# Substitutions in a nanobody against RelE

Target, the bacterial addiction module toxin RelE: MLFFYTMRIIAKRTLREFWKCDPAYLNCRGPLEAWHAIVAQSDWKTPAKIKDQFRHASFIKGNRVVFNIAGNKYRLLVKINYPHGVVYIRFIGTHAQYDQIDAETV

Starting nanobody, numbered sequentially along the chain: EVQLQESGGGLVQAGGSLRLSCAASGSISLIMAMGWYRQAPGKQREVVAVIYSGGSTKYVDSVKGRFTISRDNAKNTVYLQMNSLKPEDTAVYYCNVRFLVAFGKEEWGKGTLVTVSS

Folding the sequences together gives this model.
């Protein structure tokens, strides 16, 4: 029997809470669920593997990655523990909301 | 950062009413939810009411029908209208803010005491 290690995402509930907290965010549900499904089946051992799947992803120090969701409308910030295959969701919000956070410290 | 300023606590007789206020300032566009929690002496802090940025609300069962949470968007202020107060409602009431940042990052007010005498 073969066991494959894929990324654990902590946590999908954070994404659901975002689109549920305000009707204005409902249009990100589909794109966020698609992002989650792709990542949950991925084995991200290096930043290069992420870039192959998400060409427009931005890479920040401290193993942080920013994804564009629903085109340019939303930003999803994660921190990745590559040795353990874990993706920590740090922020999900509109482009304008993202401009108000410090992506290196949240 | 969001700064929270609570007011409205005090001493009231059973059956009376109070209105708590919590004014928020700072990075208010990052707020996902605001709410009220309470802690009675010797007990754990418990949720009382929450209002989400889109306007939906939730209450603990023991206050349903008696307490109403509301928001004034122009003042960035959330209110807790407490009617039909009971001695069991005596507690320090805390304003709470949950942000869009992950892991339930939140800020707390300093608390305001509500005492309900029988």
């Amino acid at each position: 029997m073969l066991f494959f290690y894929t990324m654990r995402i902590i946590a999908k509930r954070t994404l659901r809470e975002f689109w549920k907290c305000d009707p204005a965010y409902l249009n990100c549900r589909g794109p966020l669920e698609a992002w989650h499904a792709i990542v949950a089946q991925s084995d991200w051992k290096t930043p290069a593997k992420i870039k192959d799947q998400f060409r427009h992803a931005s890479f920040i120090k401290g193993n942080r990655v920013v994804f564009n969701i629903a085109g340019n409308k939303y930003r999803l910030l994660v921190k990745i523990n590559y040795p353990h295959g874990v993706v920590y969701i740090r922020f999900i919000g509109t482009h304008a909301q993202y401009d108000q956070i410090d992506a290196e410290t949240v | 950062e969001v700064q929270l300023q609570e007011s409205g606590g005090g001493l009231v007789q059973a059956g009376g009413s109070l209105r708590l206020s919590c004014a928020a300032s700072g990075s208010i566009s990052l707020i996902m939810a605001m709410g009220w929690y309470r802690q009675a002496p010797g007990k754990q802090r418990e949720v009382v009411a929450v209002i989400y940025s889109g306007g939906s609300t939730k209450y603990v069962d023991s206050v349903k029908g008696r307490f109403t949470i509301s928001r004034d968007n122009a003042k960035n202020t959330v209110y807790l209208q407490m009617n039909s107060l009971k001695p069991e409602d005596t507690a320090v009431y805390y304003c709470n803010v949950r942000f869009l940042v992950a892991f339930g990052k939140e800020e707390w007010g300093k608390g305001t005491l509500v005492t309900v005498s029988s």

Every structure and binding effect here comes from a prediction model, with no laboratory measurement behind it.

## Trial 1: S29R

A quick check on S29R against the starting design, our first reference: gain, loss, or wash?

Prediction: A loss. In CDR1, S29 hydrogen-bonds to target Q100 and, through its backbone, to target Q97. With arginine, the binder cannot be placed reliably, so a poor fit for the long, charged side chain is only an inference. The reference stands.

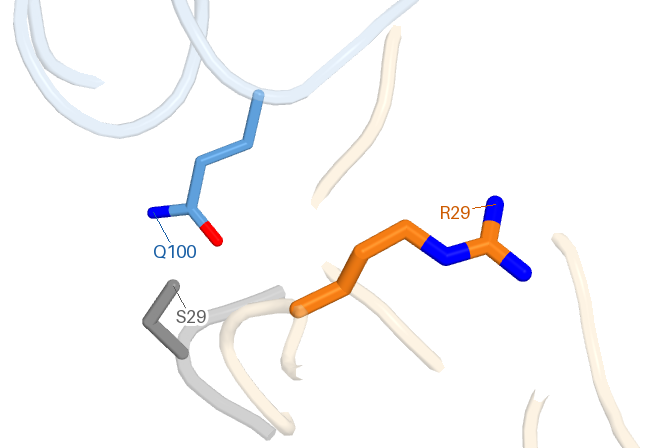
S29R overlaid on the reference pose near target Q100, with the old side chain gray, the new orange and the target blue. Here and below, any dashes link polar atoms that lie close in one sampled model; a bond that most other predictions lack is treated as absent in the text.

## Trial 2: S53R and V101Y

In what direction, if any, would S53R with V101Y move binding?

Prediction: Upward. In CDR2, S53 hydrogen-bonds to the backbone of target C21. Arginine bonds there backbone to backbone, lies against target C21, D22 and Y25, and adds a salt bridge to D22 and a hydrogen bond to Y25. In CDR3, V101Y trades target V106 for F91, a natural partner for an aromatic ring. Either substitution could explain the gain, and both enter the reference.

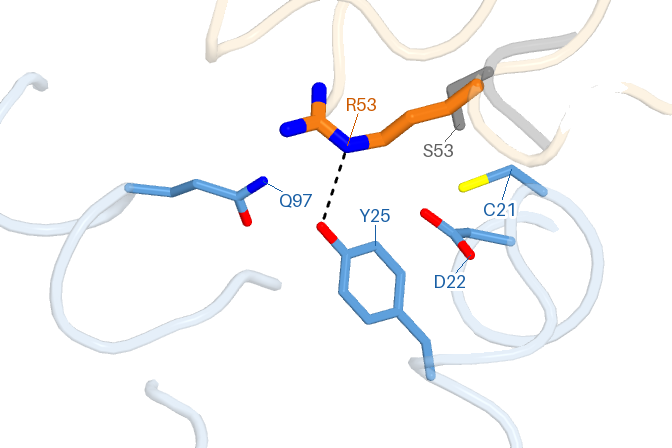
S53R with target C21, D22, Y25 and Q97.

## Trial 3: A102N

We need a binder at least as good as the reference. Does A102N clear that bar?

Prediction: Yes, and surpasses it. A102 in CDR3 pairs its backbone with that of target R90, on a strand. Asparagine keeps this bond, adds another to R90 and touches target V106, so its amide plausibly reinforces the pairing. N102 is kept.

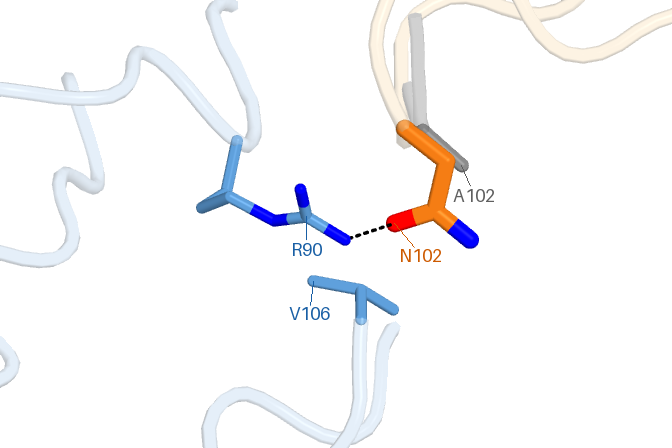
A102N with target R90 and V106.

## Trial 4: S29L

Would the nanobody bind better or worse after S29L?

Prediction: Better. Leucine gives up serine's hydrogen bond to target Q100, keeps the backbone bond to target Q97, and rests against the helix at A96, Q97 and Q100. Even polar glutamines offer nonpolar carbons, and covering them apparently outweighs the lost bond. L29 carries forward.

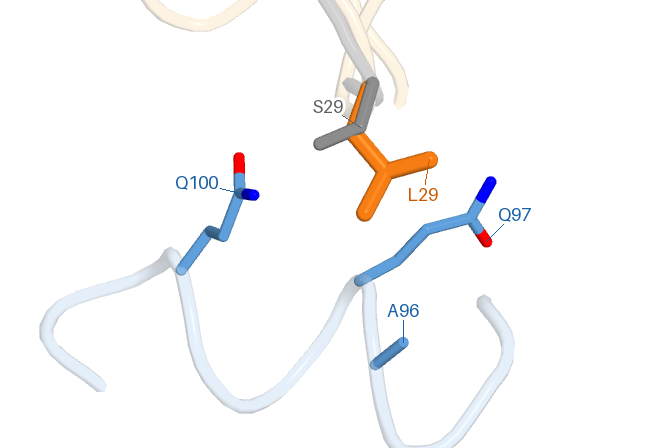
S29L with target A96, Q97 and Q100.

## Trial 5: L29N, L100Q and F103V

Would you expect L29N, L100Q and F103V to loosen the binder's hold?

Prediction: Yes, greatly. Besides L29's helix contacts, the reference sets CDR3's L100 against target F18, F91 and Q97, and F103 against target I10 and Y88. The variant has no dependable pose. Polar or smaller replacements probably sacrifice hydrophobic packing, though none can be singled out. All are discarded.

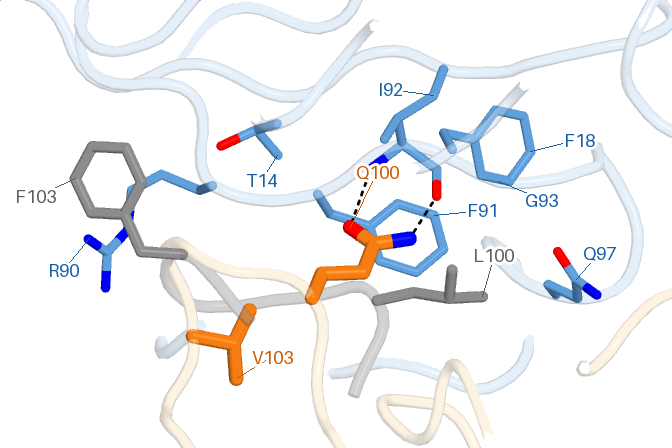
L100Q and F103V amid target T14, F18, R90, F91 and Q97.

## Trial 6: M34T and Y52L

Which label fits M34T with Y52L: beneficial, detrimental, or neutral?

Prediction: Beneficial. Position 34 in CDR1 has no lasting target contact either way. In CDR2, leucine meets target C21 as tyrosine does, while the binder's R53 stops packing there. These contacts do not explain the gain. Both substitutions join the reference.

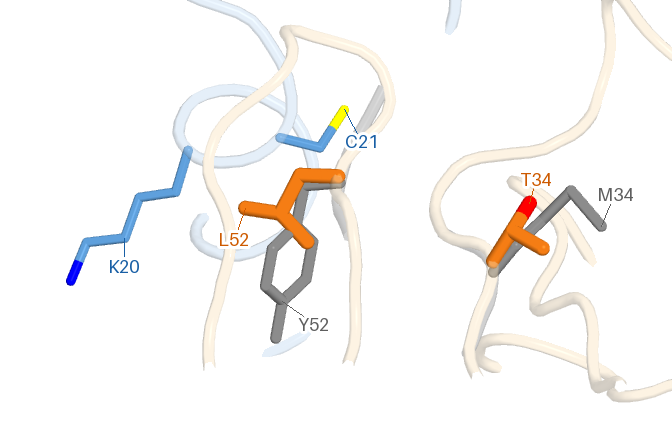
Y52L and M34T with target K20 and C21.

## Trial 7: L30M, L100R and F103L

Take L30M, L100R and F103L together: gain, loss, or wash?

Prediction: A large loss. In the reference, CDR1's L30 leans on target Q97, Q100 and I101, and F103 on target I10, Y88 and R90. The variant's placement is uncertain. Putting a charge where L100 meets target F18 and F91 may be costly, but the other substitutions could also contribute. The reference stays.

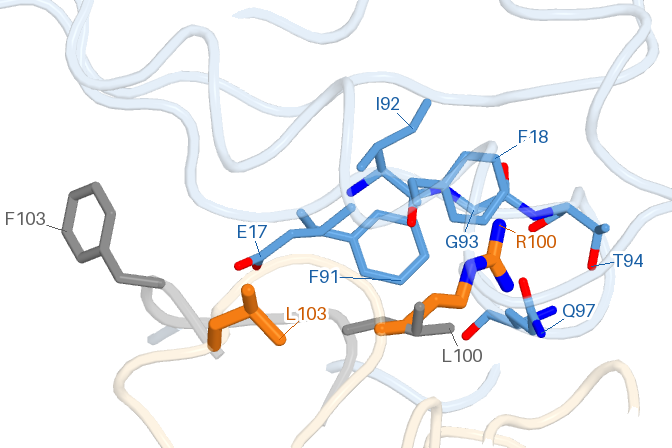
F103L and L100R overlaid on the reference pose near target E17, F18, F91 and Q97.

## Trial 8: F103I

Which way, if at all, would F103I move binding?

Prediction: Sharply downward. Phenylalanine sits against target strand residues I10, Y88 and R90, whereas isoleucine only grazes target I10, A11, T14 and I89. Hydrophobicity alone seems insufficient: this surface probably needs the ring's reach and flat face. F103 remains.

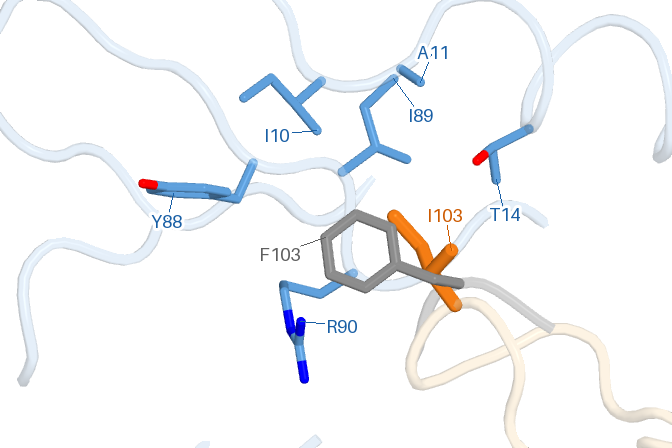
F103I with target I10, A11, T14, Y88, I89 and R90.

## Trial 9: L30Q and L100M

Does a variant with L30Q and L100M at least match the reference?

Prediction: No, it falls far short. Glutamine keeps contact with target I101 but exchanges packing against target Q97 and Q100 for a hydrogen bond to Q97's backbone. Methionine retains leucine's partners and adds target Y25 and a backbone bond with target I92, while the binder's R53 again packs against target C21. Added contacts thus fail to explain the drop, which may reflect lost nonpolar packing at position 30. Neither substitution is kept.

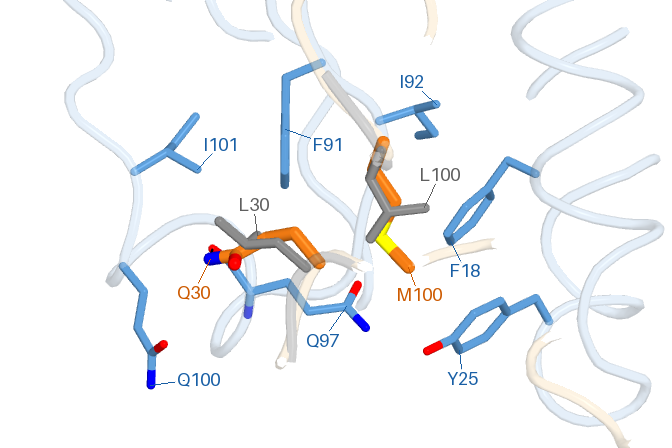
L100M and L30Q with target F18, Y25, F91, I92, Q97, Q100 and I101.

## Trial 10: R53H

Would binding be better or worse after R53H?

Prediction: Worse, apparently. Histidine preserves arginine's backbone bond with target C21 and its hydrogen bond and packing with target Y25. It adds packing against C21 and D22, and the binder's S27 gains a hydrogen bond to target Q100. The contacts leave the decline unexplained, though losing positive charge near acidic D22 might matter. R53 stays.

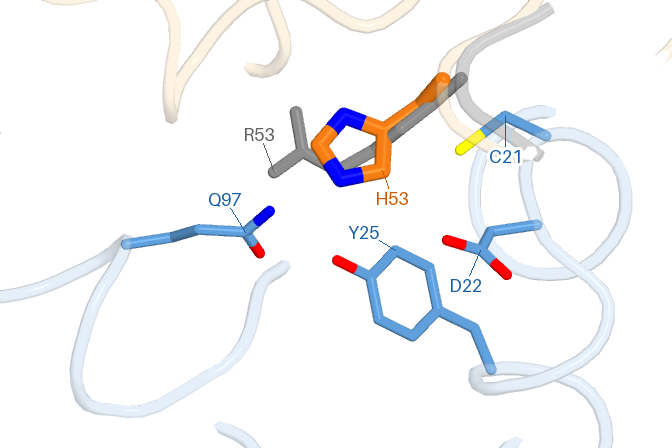
R53H with target C21, D22, Y25 and Q97.

## Trial 11: L30F

Should L30F loosen the hold on RelE?

Prediction: Yes, considerably. Phenylalanine keeps leucine's partners and also reaches target F91. However, the binder's L29 loses its backbone bond to target Q97, and its L100 loses target F91 and Q97. The larger ring seems to crowd out its neighbours. L30 is retained.

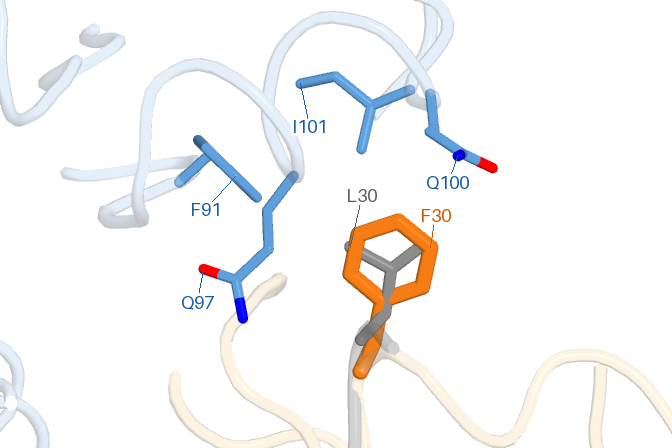
L30F with target F91, Q97, Q100 and I101.

## Trial 12: L29S, R53S and L100F

Is the combination of L29S, R53S and L100F beneficial, detrimental, or neutral?

Prediction: Strongly detrimental. S29 trades helix packing for its original hydrogen bond to target Q100, undoing an earlier gain. S53 bonds to target D22 but lacks arginine's links to target C21 and Y25. F100 touches those residues while losing target F91. The cost may be shared, and the reference is unchanged.

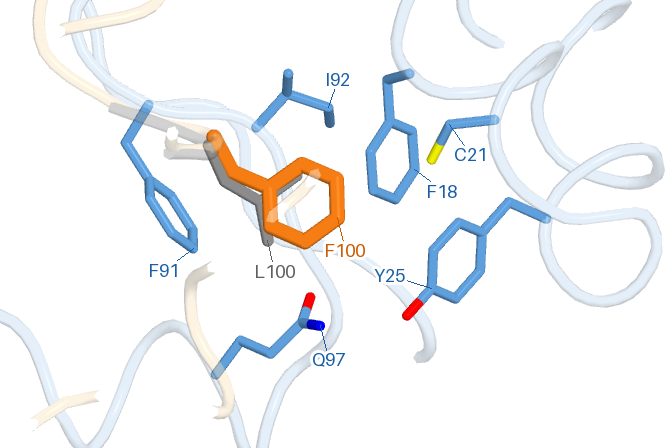
L100F with target F18, C21, Y25, F91, I92 and Q97.

## Trial 13: L30F, L52P and R53Y

What about L30F, L52P and R53Y: gain, loss, or wash?

Prediction: A large loss. No trustworthy pose shows what becomes of L30's packing or CDR2's contacts with target C21 and Y25. L30F is already unfavorable alone, proline may distort the loop, and tyrosine removes a positive charge. None carries forward.

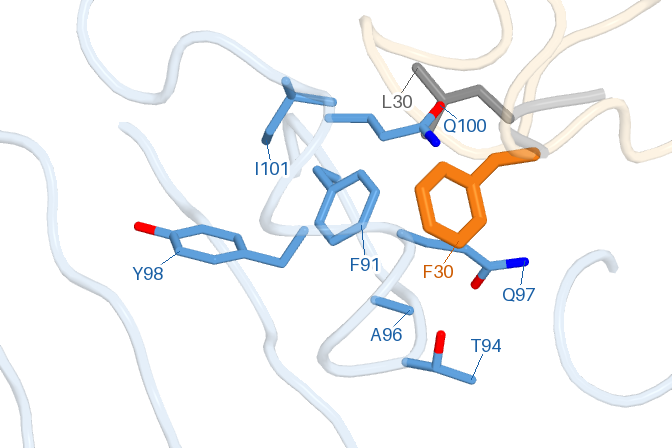
L30F overlaid on the reference pose near target F91, Q97, Q100 and I101.

## Trial 14: L30S, L100E and Y101N

In what direction, if any, would L30S, L100E and Y101N shift binding?

Prediction: Steeply downward. The reference side chains together cover hydrophobic target residues F18, F91, I101 and V106. The variant cannot be positioned with confidence, but polar replacements, one of them charged, presumably gain little by shedding water against this patch. The reference holds.

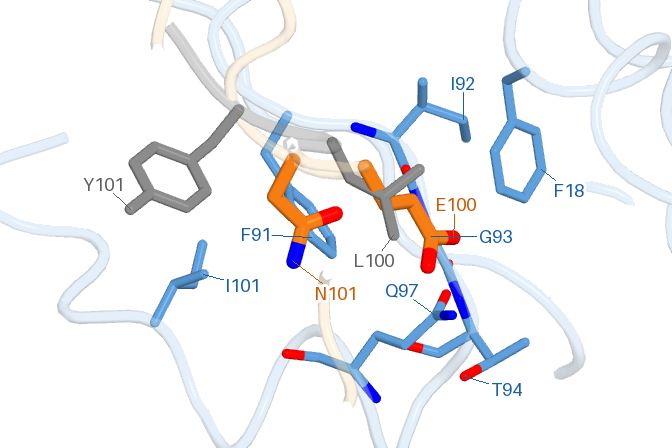
L100E and Y101N overlaid on the reference pose near target F18, F91, Q97 and I101.

## Trial 15: M32Y and Y101Q

With the reference as our bar, does M32Y plus Y101Q clear it?

Prediction: No, it misses by a wide margin. In CDR1, M32 lies against target E17 and C21; tyrosine keeps the C21 contact and hydrogen-bonds to E17 instead. Y101Q keeps target V106 but swaps target F91 for I101. The binder's F103 also leaves target Y88 and picks up T14, E17 and I92. Disturbed aromatic packing is a plausible cause, though neither substitution is isolated. Both are dropped.

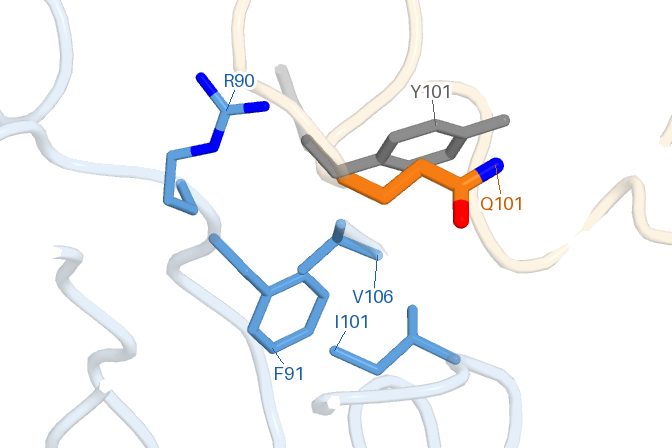
Y101Q with target R90, F91, I101 and V106.

## Trial 16: S27T, F99L and E106K

Would the nanobody bind better or worse after S27T, F99L and E106K?

Prediction: Better. Position 27 in CDR1 only brushes target Q100 before and after, and CDR3 positions 99 and 106 make no persistent target contact. Elsewhere, R53 gains packing against target D22, and Y101 against target I101. The benefit may be indirect, through loop shape or charge. All three enter the reference.

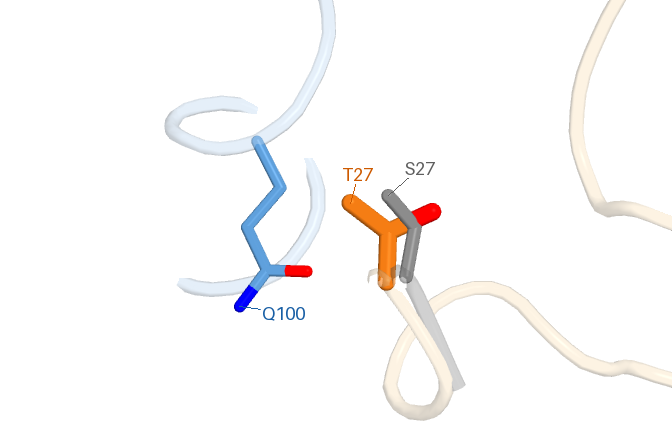
S27T with target Q100.

## The resulting design

The best design comes from trial 16. It carries S27T, S29L, M34T, Y52L, S53R, F99L, V101Y, A102N and E106K, and is predicted to bind far better than the start.

Its sequence: EVQLQESGGGLVQAGGSLRLSCAASGTILLIMATGWYRQAPGKQREVVAVILRGGSTKYVDSVKGRFTISRDNAKNTVYLQMNSLKPEDTAVYYCNVRLLYNFGKKEWGKGTLVTVSS

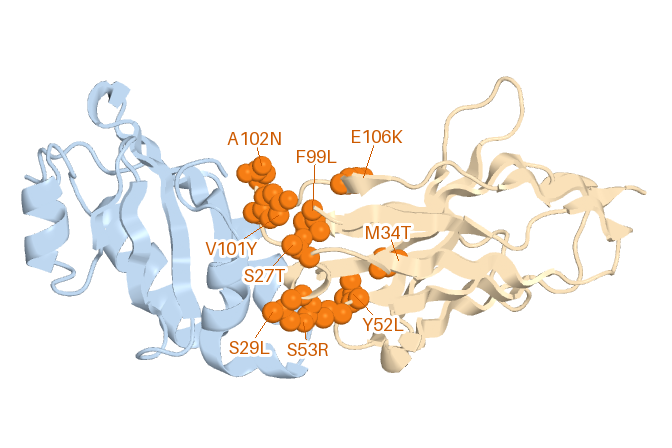
The whole complex, with RelE pale blue, the nanobody pale orange and substituted side chains as orange spheres.

## What does RelE want from a binder?

The predictions favor hydrophobic side chains of fitting size: L29 and L30 on the target helix around Q97, L100 against target F18 and F91, and F103 over target Y88 and R90. Y101 extends this packing to target F91, I101 and V106, although the evidence for binder positions 100 and 101 comes only from combined substitutions.

They also favor specific polar partners: R53 beside target D22 and Y25, and N102 bonded to target R90. The binder's R98 salt bridge to target E17 and its G54 backbone bond to target C21 are present at both start and finish, but untested.

The predictions argue against arginine at binder position 29, phenylalanine at 30, histidine at 53, isoleucine at 103, and combinations that make the hydrophobic patch polar. Extra contacts alone do not ensure better predicted binding, particularly when neighbouring residues lose theirs.